Changing a helical minibinder against an ESX-1 secretion-associated protein

The target is an ESX-1 secretion-associated protein from Mycobacteriaceae, possibly just one domain of it. The site is a long, mostly helical surface, and the binder is a 69-residue miniprotein with two helices.

Target sequence: MSTSDSPGLAGRSGTIQANPDVLRAVAASLHGVAEDIESLLPEIKDLHDTTAREAADHTVSGGPAPYFSPLLDALHTANGKVLKNVEQARDNVRRDAEALQGLADSFESNEQTHASKIANL

Starting binder: DIEALIRAHRAERGRLAGDAEVLRRAEERIRSLERRVDDPASRRLLRRMLRAAHRSEDLPREVRRRASR

Folding the sequences together gives this model.
Amino acid sequence: MSTSDSPGLAGRSGTIQANPDVLRAVAASLHGVAEDIESLLPEIKDLHDTTAREAADHTVSGGPAPYFSPLLDALHTANGKVLKNVEQARDNVRRDAEALQGLADSFESNEQTHASKIANL
Amino acid sequence: DIEALIRAHRAERGRLAGDAEVLRRAEERIRSLERRVDDPASRRLLRRMLRAAHRSEDLPREVRRRASR
């Protein structure tokens, strides 16, 4: 079978909803969501650092009854888990956006291959 | 693959909801202790712990809102 270079049928349909451009628009929106989540990270990191400072400072600053130190340590640990999960949320949304971009690339490749097969017939 | 996307966001929200519940319970314990404490240094610590718990609880909620778009 000979190679065909007549791809004039590729990508000329009006199917914008199944079009890679629609998928790329959704992916761009998800990147925006990931950026919004990332904008929360400075505040979360500040909370995490604040509880670490409070835990370190209590023995120096004439601190509270030892009864409360375990609660402060628990809050610092919980803040660390929140930070980690917010970072995962950002990364998961970003990964989904990248997956949609990859899907759009695959549809473009499939359209090119489909047009080539039609032209060869 | 919109269904996989929805599924990923729902799993994310479930994880964040669990974090918010742990922080809410910690806040309740700190408020309970605050009623029994009249030492100024201990009251300052408990107020700092309440602020940290409240802000941390709000952040998973805010992340859930933004991730649901």

Nothing here is measured: every structure and every binding outcome is a prediction. Each mutant changes binder residues in the running best, initially the starting design, and is compared with it.

What do Glu12Tyr and Leu45Gln do together? They give a poorer predicted binder. Glu12 hydrogen-bonds to the target's Asn92 and Ala89 backbone, while Leu45 rests against the target's His58 and Phe68. The mutant cannot be placed reliably, so its contacts are unknown. Tyrosine may be too bulky for the first spot, or glutamine too polar for the second.

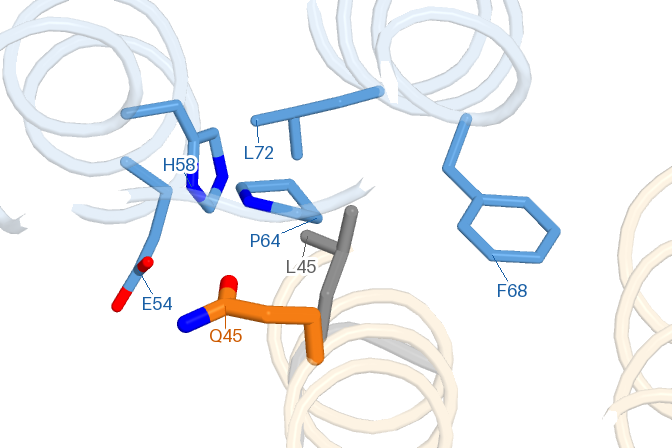
Leu45Gln, overlaid on the earlier pose near the target's His58 and Phe68, with the old side chain gray, the new one orange and target residues blue. In every panel, a dashed line is a polar contact in that particular model; the discussion ignores those that don't recur across predictions.

How about Leu5Met with Ala52Ile? This mutant is a better predicted binder and becomes the running best. Met5 keeps leucine's contact with the target's Asp96 and also reaches its Leu100. Ala52 only grazes the target's Thr51, whereas Ile52 settles against both that residue and Leu75. Both changes plausibly bury more hydrophobic surface, and neither can be credited alone.

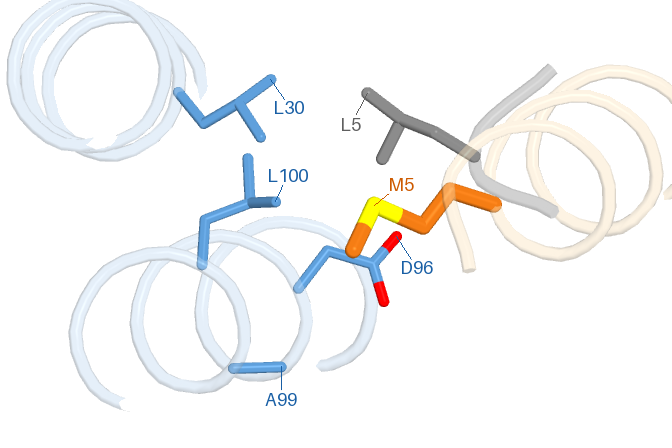
Leu5Met beside the target's Asp96, Ala99 and Leu100.

What follows from Asp19Asn and Glu62Ser? The result is a much poorer predicted binder. Asp19 lies against the target's Val82 and hydrogen-bonds to its Asn85, and Glu62 leans on the target's Leu40. No dependable pose emerges. Asparagine keeps aspartate's size but loses its charge, and serine may be too short to cover the leucine.

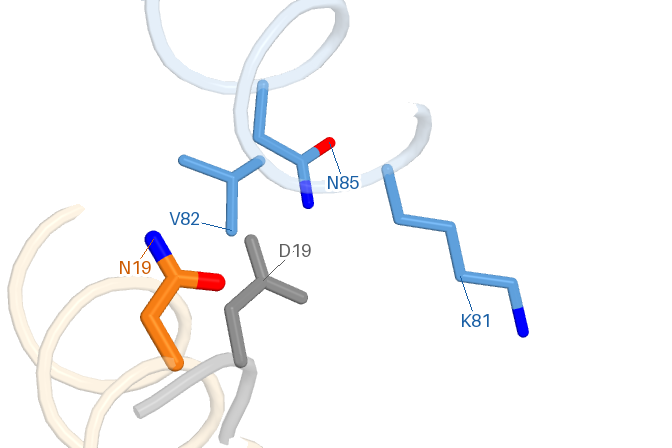
Asp19Asn, overlaid on the earlier pose near the target's Lys81, Val82 and Asn85.

And if Asp19Glu is paired with Arg69Pro? The pair makes a poorer predicted binder. Glu19 keeps the charge but loses the hydrogen bond, only brushing the target's Ala78, Lys81, Val82 and Asn85. Pro69 gives up arginine's salt bridge to the target's Asp36 and finds no lasting partner. Glutamate's extra carbon may misplace the carboxylate, though either loss could matter.

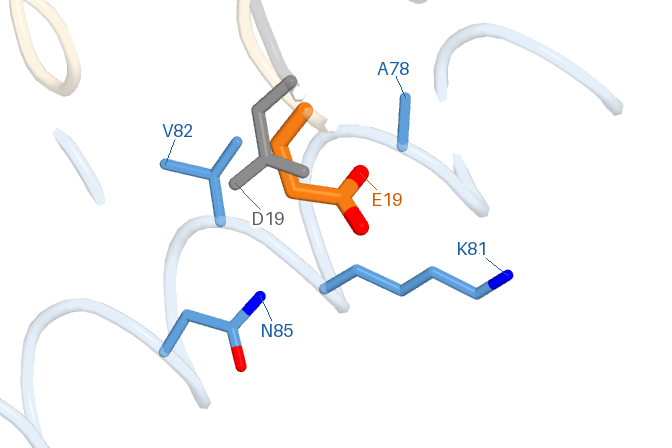
Asp19Glu among the target's Ala78, Lys81, Val82 and Asn85.

Where do Glu3Lys and Leu16Phe take the design? To a much poorer predicted binder. Glu3 has no lasting target contact, while Leu16 sits against the target's Asn85. The model cannot place the mutant with confidence. A rigid ring might crowd the target's helix, but the charge reversal could also affect the binder itself.

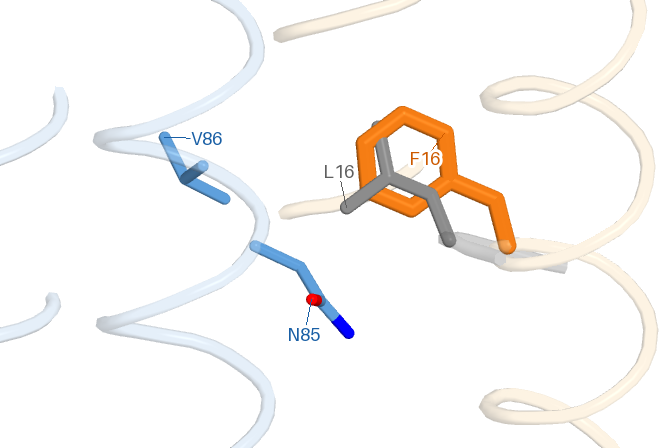
Leu16Phe, overlaid on the earlier pose beside the target's Asn85 and Val86.

What does Leu45Arg do on its own? It yields a better predicted binder, the new running best. Leucine touches the target's His58 and Phe68. Arginine gives up the histidine and keeps the phenylalanine, adding a salt bridge to the target's Glu54, contact with its Asp57 and hydrogen bonds to the backbone of both. Elsewhere, binder Ile30 loses the target's Leu71. Arginine probably suits this spot because its carbon chain covers the ring while its charged tip reaches acidic neighbours.

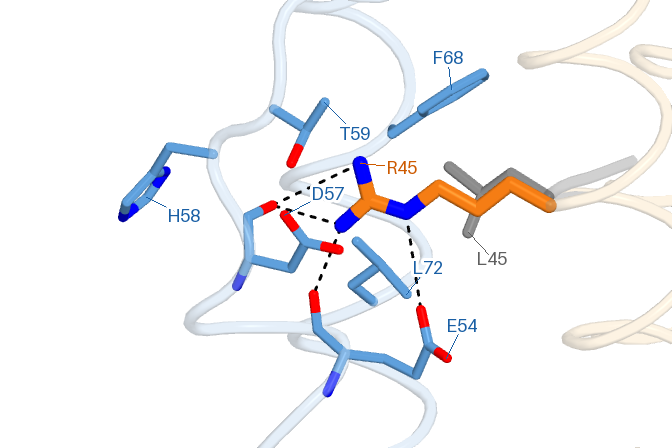
Leu45Arg with the target's Glu54, Asp57, His58 and Phe68.

What about Val63Gln alone? This one is a much poorer predicted binder. Val63 nestles against the target's Ile37 and Val86, and the mutant has no trustworthy pose. Here the cost belongs to a single change. The likely reason is that a longer, polar side chain fits badly between hydrophobic residues that offer its amide no partner.

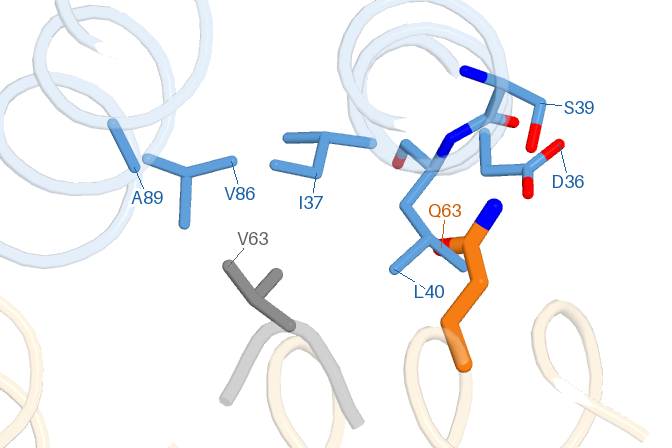
Val63Gln, overlaid on the earlier pose near the target's Ile37, Leu40 and Val86.

How does the design respond to Leu46Thr and Leu59Phe? It becomes a much poorer predicted binder. Leu46 meets the target's Phe68, and Leu59 lies across the target's Leu40, Glu43 and Ile44. The mutant's placement is uncertain. Threonine may leave a gap at one site, and phenylalanine may overfill the other.

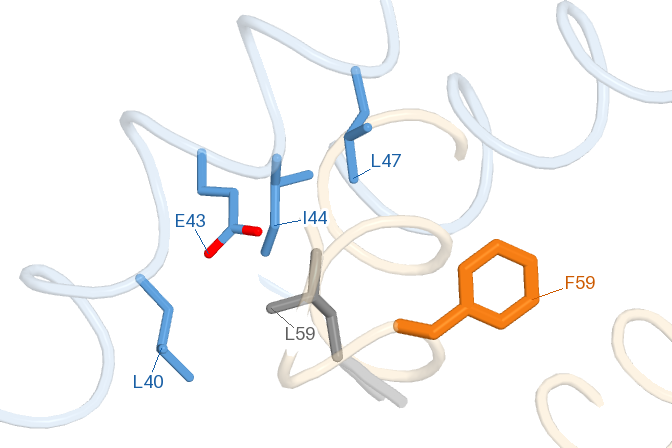
Leu59Phe, overlaid on the earlier pose beside the target's Leu40, Glu43 and Ile44.

What comes of Met5Lys with Asp19Lys? A much poorer predicted binder, with no reliable pose. Met5 touches the target's Asp96, so lysine might seem a natural partner there. But Lys19 replaces the aspartate that bonds to the target's Asn85, and could be repelled by the target's nearby Lys81. The two effects cannot be separated.

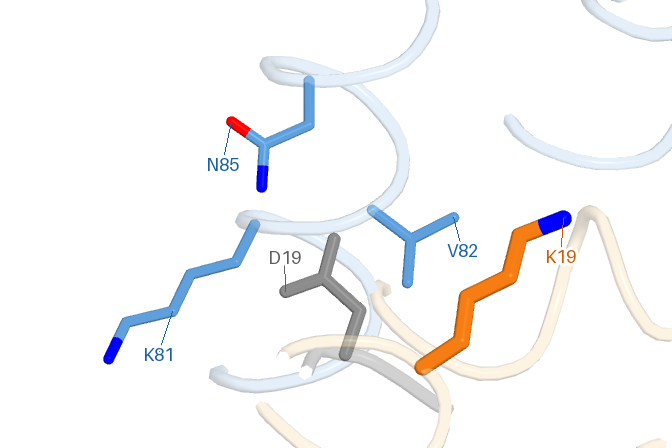
Asp19Lys, overlaid on the earlier pose near the target's Lys81, Val82 and Asn85.

Suppose the changes are Met5Asn and Arg66Gln? The mutant is a much poorer predicted binder. Met5 rests on the target's Asp96, while Arg66 lies along the target's Asp36 and Leu40, hydrogen-bonding to its Ser39 and Asp36 backbone. No convincing complex is found. Both replacements are shorter amides and may cover less surface.

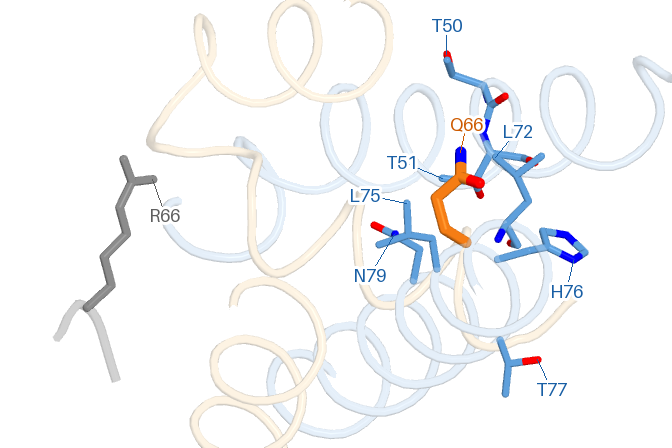
Arg66Gln, overlaid on the earlier pose, with target residues including Thr51, Leu72, Leu75 and Asn79.

What is the effect of Arg15Ser and Leu33Trp? Together they make a much poorer predicted binder. Arg15 leans on the target's Asn85 and Leu33 on its Phe68, and the mutant cannot be positioned with any certainty. Serine may lack the reach, or tryptophan may be too large for this aromatic corner.

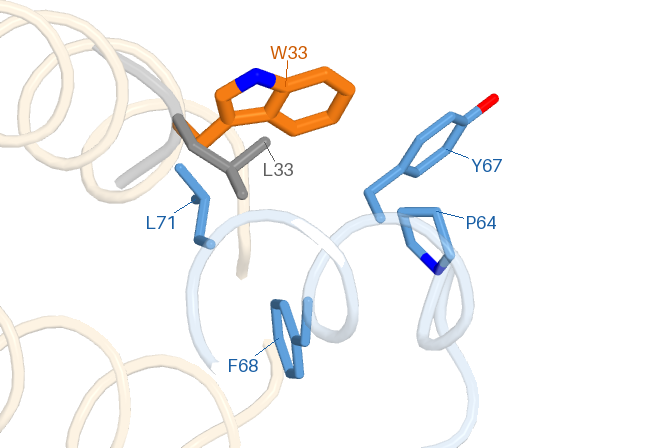
Leu33Trp, overlaid on the earlier pose beside the target's Tyr67, Phe68 and Leu71.

How do Ala26Val and Arg66Leu fare? They give a better predicted binder, which becomes the running best. Val26 makes full contact with the target's Leu75, which alanine only skims. Leu66 drops arginine's hydrogen bonds and its contact with the target's Leu40, lying against the target's Asp36 and Ile37 instead. Binder Ile30 moves from the target's Leu75 to Leu71, binder Leu33 gains the target's Tyr67, and binder Met49 loses the target's Leu75. Closer hydrophobic fit may outweigh the lost bonds, though the credit cannot be divided.

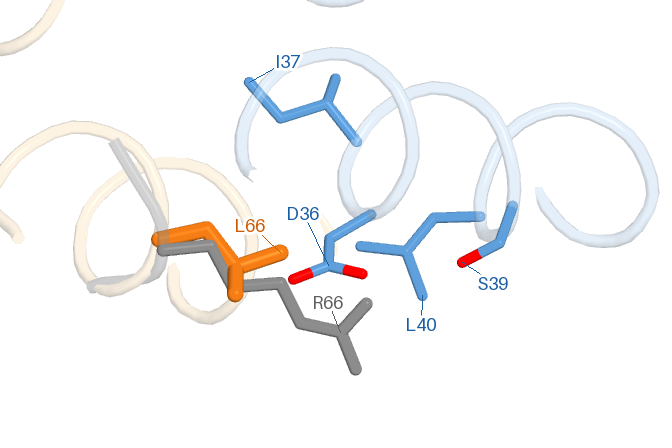
Arg66Leu beside the target's Asp36, Ile37, Ser39 and Leu40.

What happens with Asp19Trp and Ser56Leu? The design turns into a much poorer predicted binder. Asp19 hydrogen-bonds to the target's Asn85, and Ser56 to its Asn79. There is no reliable pose to inspect, but both changes put bulky hydrophobic groups where small polar ones meet asparagines, which could leave those amides buried without partners.

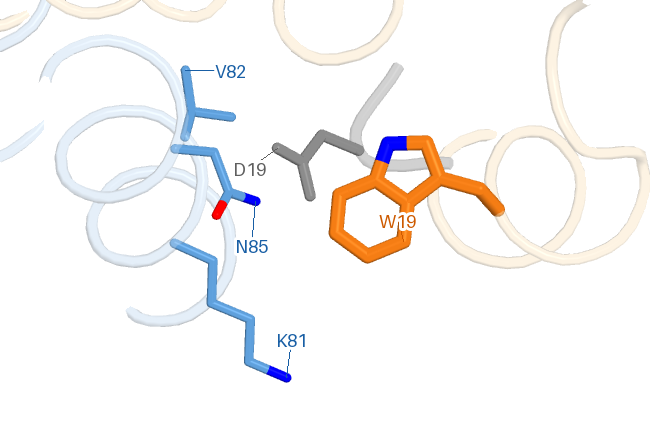
Asp19Trp, overlaid on the earlier pose near the target's Lys81, Val82 and Asn85.

And Asp1Ser together with Glu12Gln? This is about as good a predicted binder, and the running best stays. Position 1 has no lasting target contact either way. Gln12 keeps glutamate's contact with the target's Ala89 and hydrogen bond to its Asn92, fits closer to that asparagine and adds a bond to the target's Ala89 backbone. Binder Met5, however, loses the target's Asp96. The charge at position 12 appears dispensable.

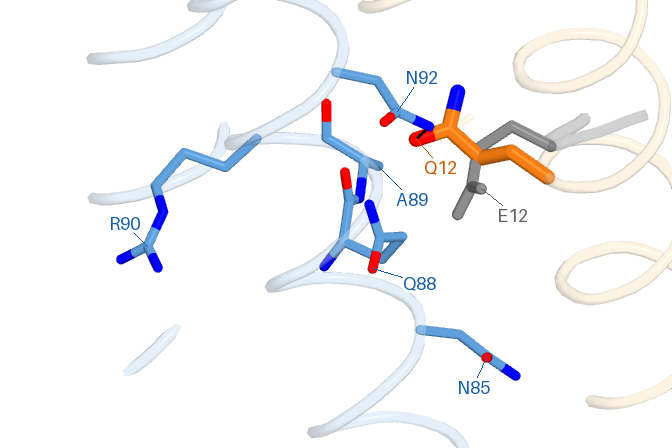
Glu12Gln beside the target's Gln88, Ala89 and Asn92.

What do Ser42Gly and Arg45Pro bring? They produce a much poorer predicted binder, without a dependable pose. Both original residues touch the target's Phe68, and Arg45 also bonds to its Glu54. Proline cannot form that salt bridge, and since glycine and proline both tend to destabilize helices, the binder's second helix may suffer too.

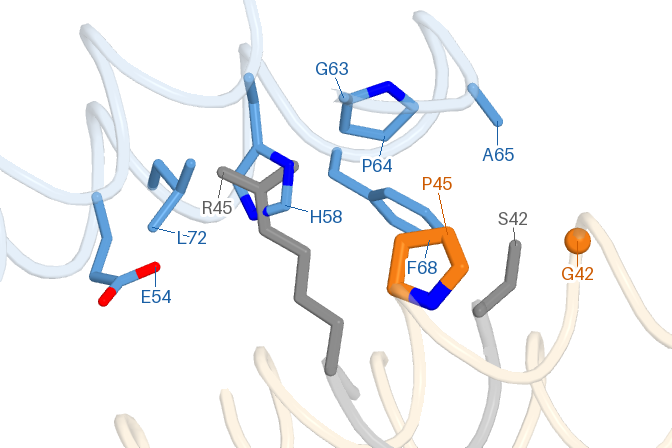
Arg45Pro and Ser42Gly near the target's Glu54, Pro64 and Phe68.

How does Arg45Met combine with Leu66Arg? The mutant is a much poorer predicted binder. Its pose shifts, and Met45 keeps the target's Phe68 but loses the salt bridge and backbone bond to its Glu54. Arg66 regains hydrogen bonds to the target's Ser39 and Asp36 backbone, but lacks leucine's contact with its Ile37. This fits a role for charge at position 45, without isolating it.

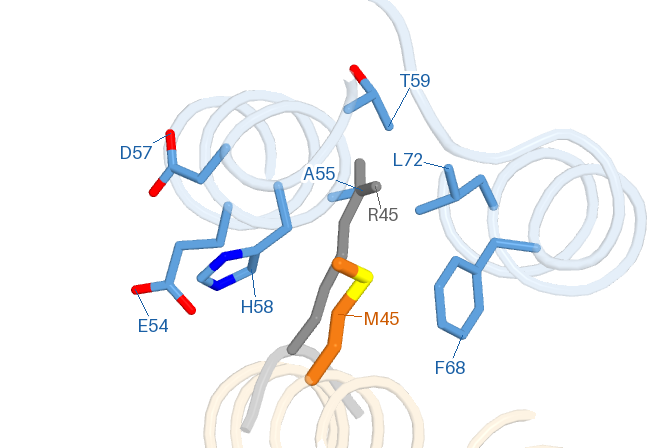
Arg45Met with the target's Glu54, Asp57 and Phe68.

The best design overall carries Leu5Met, Ala26Val, Leu45Arg, Ala52Ile and Arg66Leu. It is a much better predicted binder than the start, with a confidently modelled interface.

Final binder: DIEAMIRAHRAERGRLAGDAEVLRRVEERIRSLERRVDDPASRRRLRRMLRIAHRSEDLPREVRRLASR

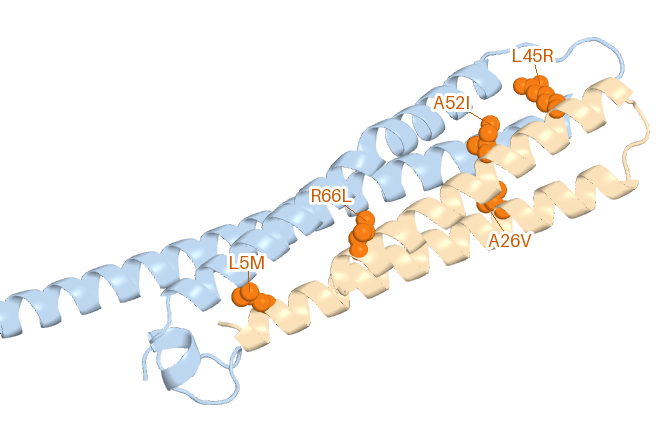
The whole final complex, with the target pale blue, the binder pale orange and side chains that differ from the start as orange spheres.

What does this target want? The predictions favor medium-sized hydrophobic side chains along the interface. Binder Val26, Ile30, Met49 and Ile52 cover the target's Leu71, Leu72 and Leu75, and binder Leu33 and Leu46 meet its Phe68. Binder Leu59, Val63 and Leu66 cover the target's Ile37, Leu40, Ile44 and Val86, while binder Met5 rests on its Asp96.

They also favor well-placed polar groups: Arg45 reaching the target's Glu54, Asp19 and Ser56 bonding to its Asn85 and Asn79, and glutamate or glutamine at position 12 facing its Asn92. The evidence is clearest for arginine at 45 and valine over glutamine at 63, the changes tested alone. Paired changes suggest, less firmly, avoiding any of the tested replacements for Asp19, large aromatics at 12, 16, 33 and 59, polar residues at 5, and glycine or proline within the second helix.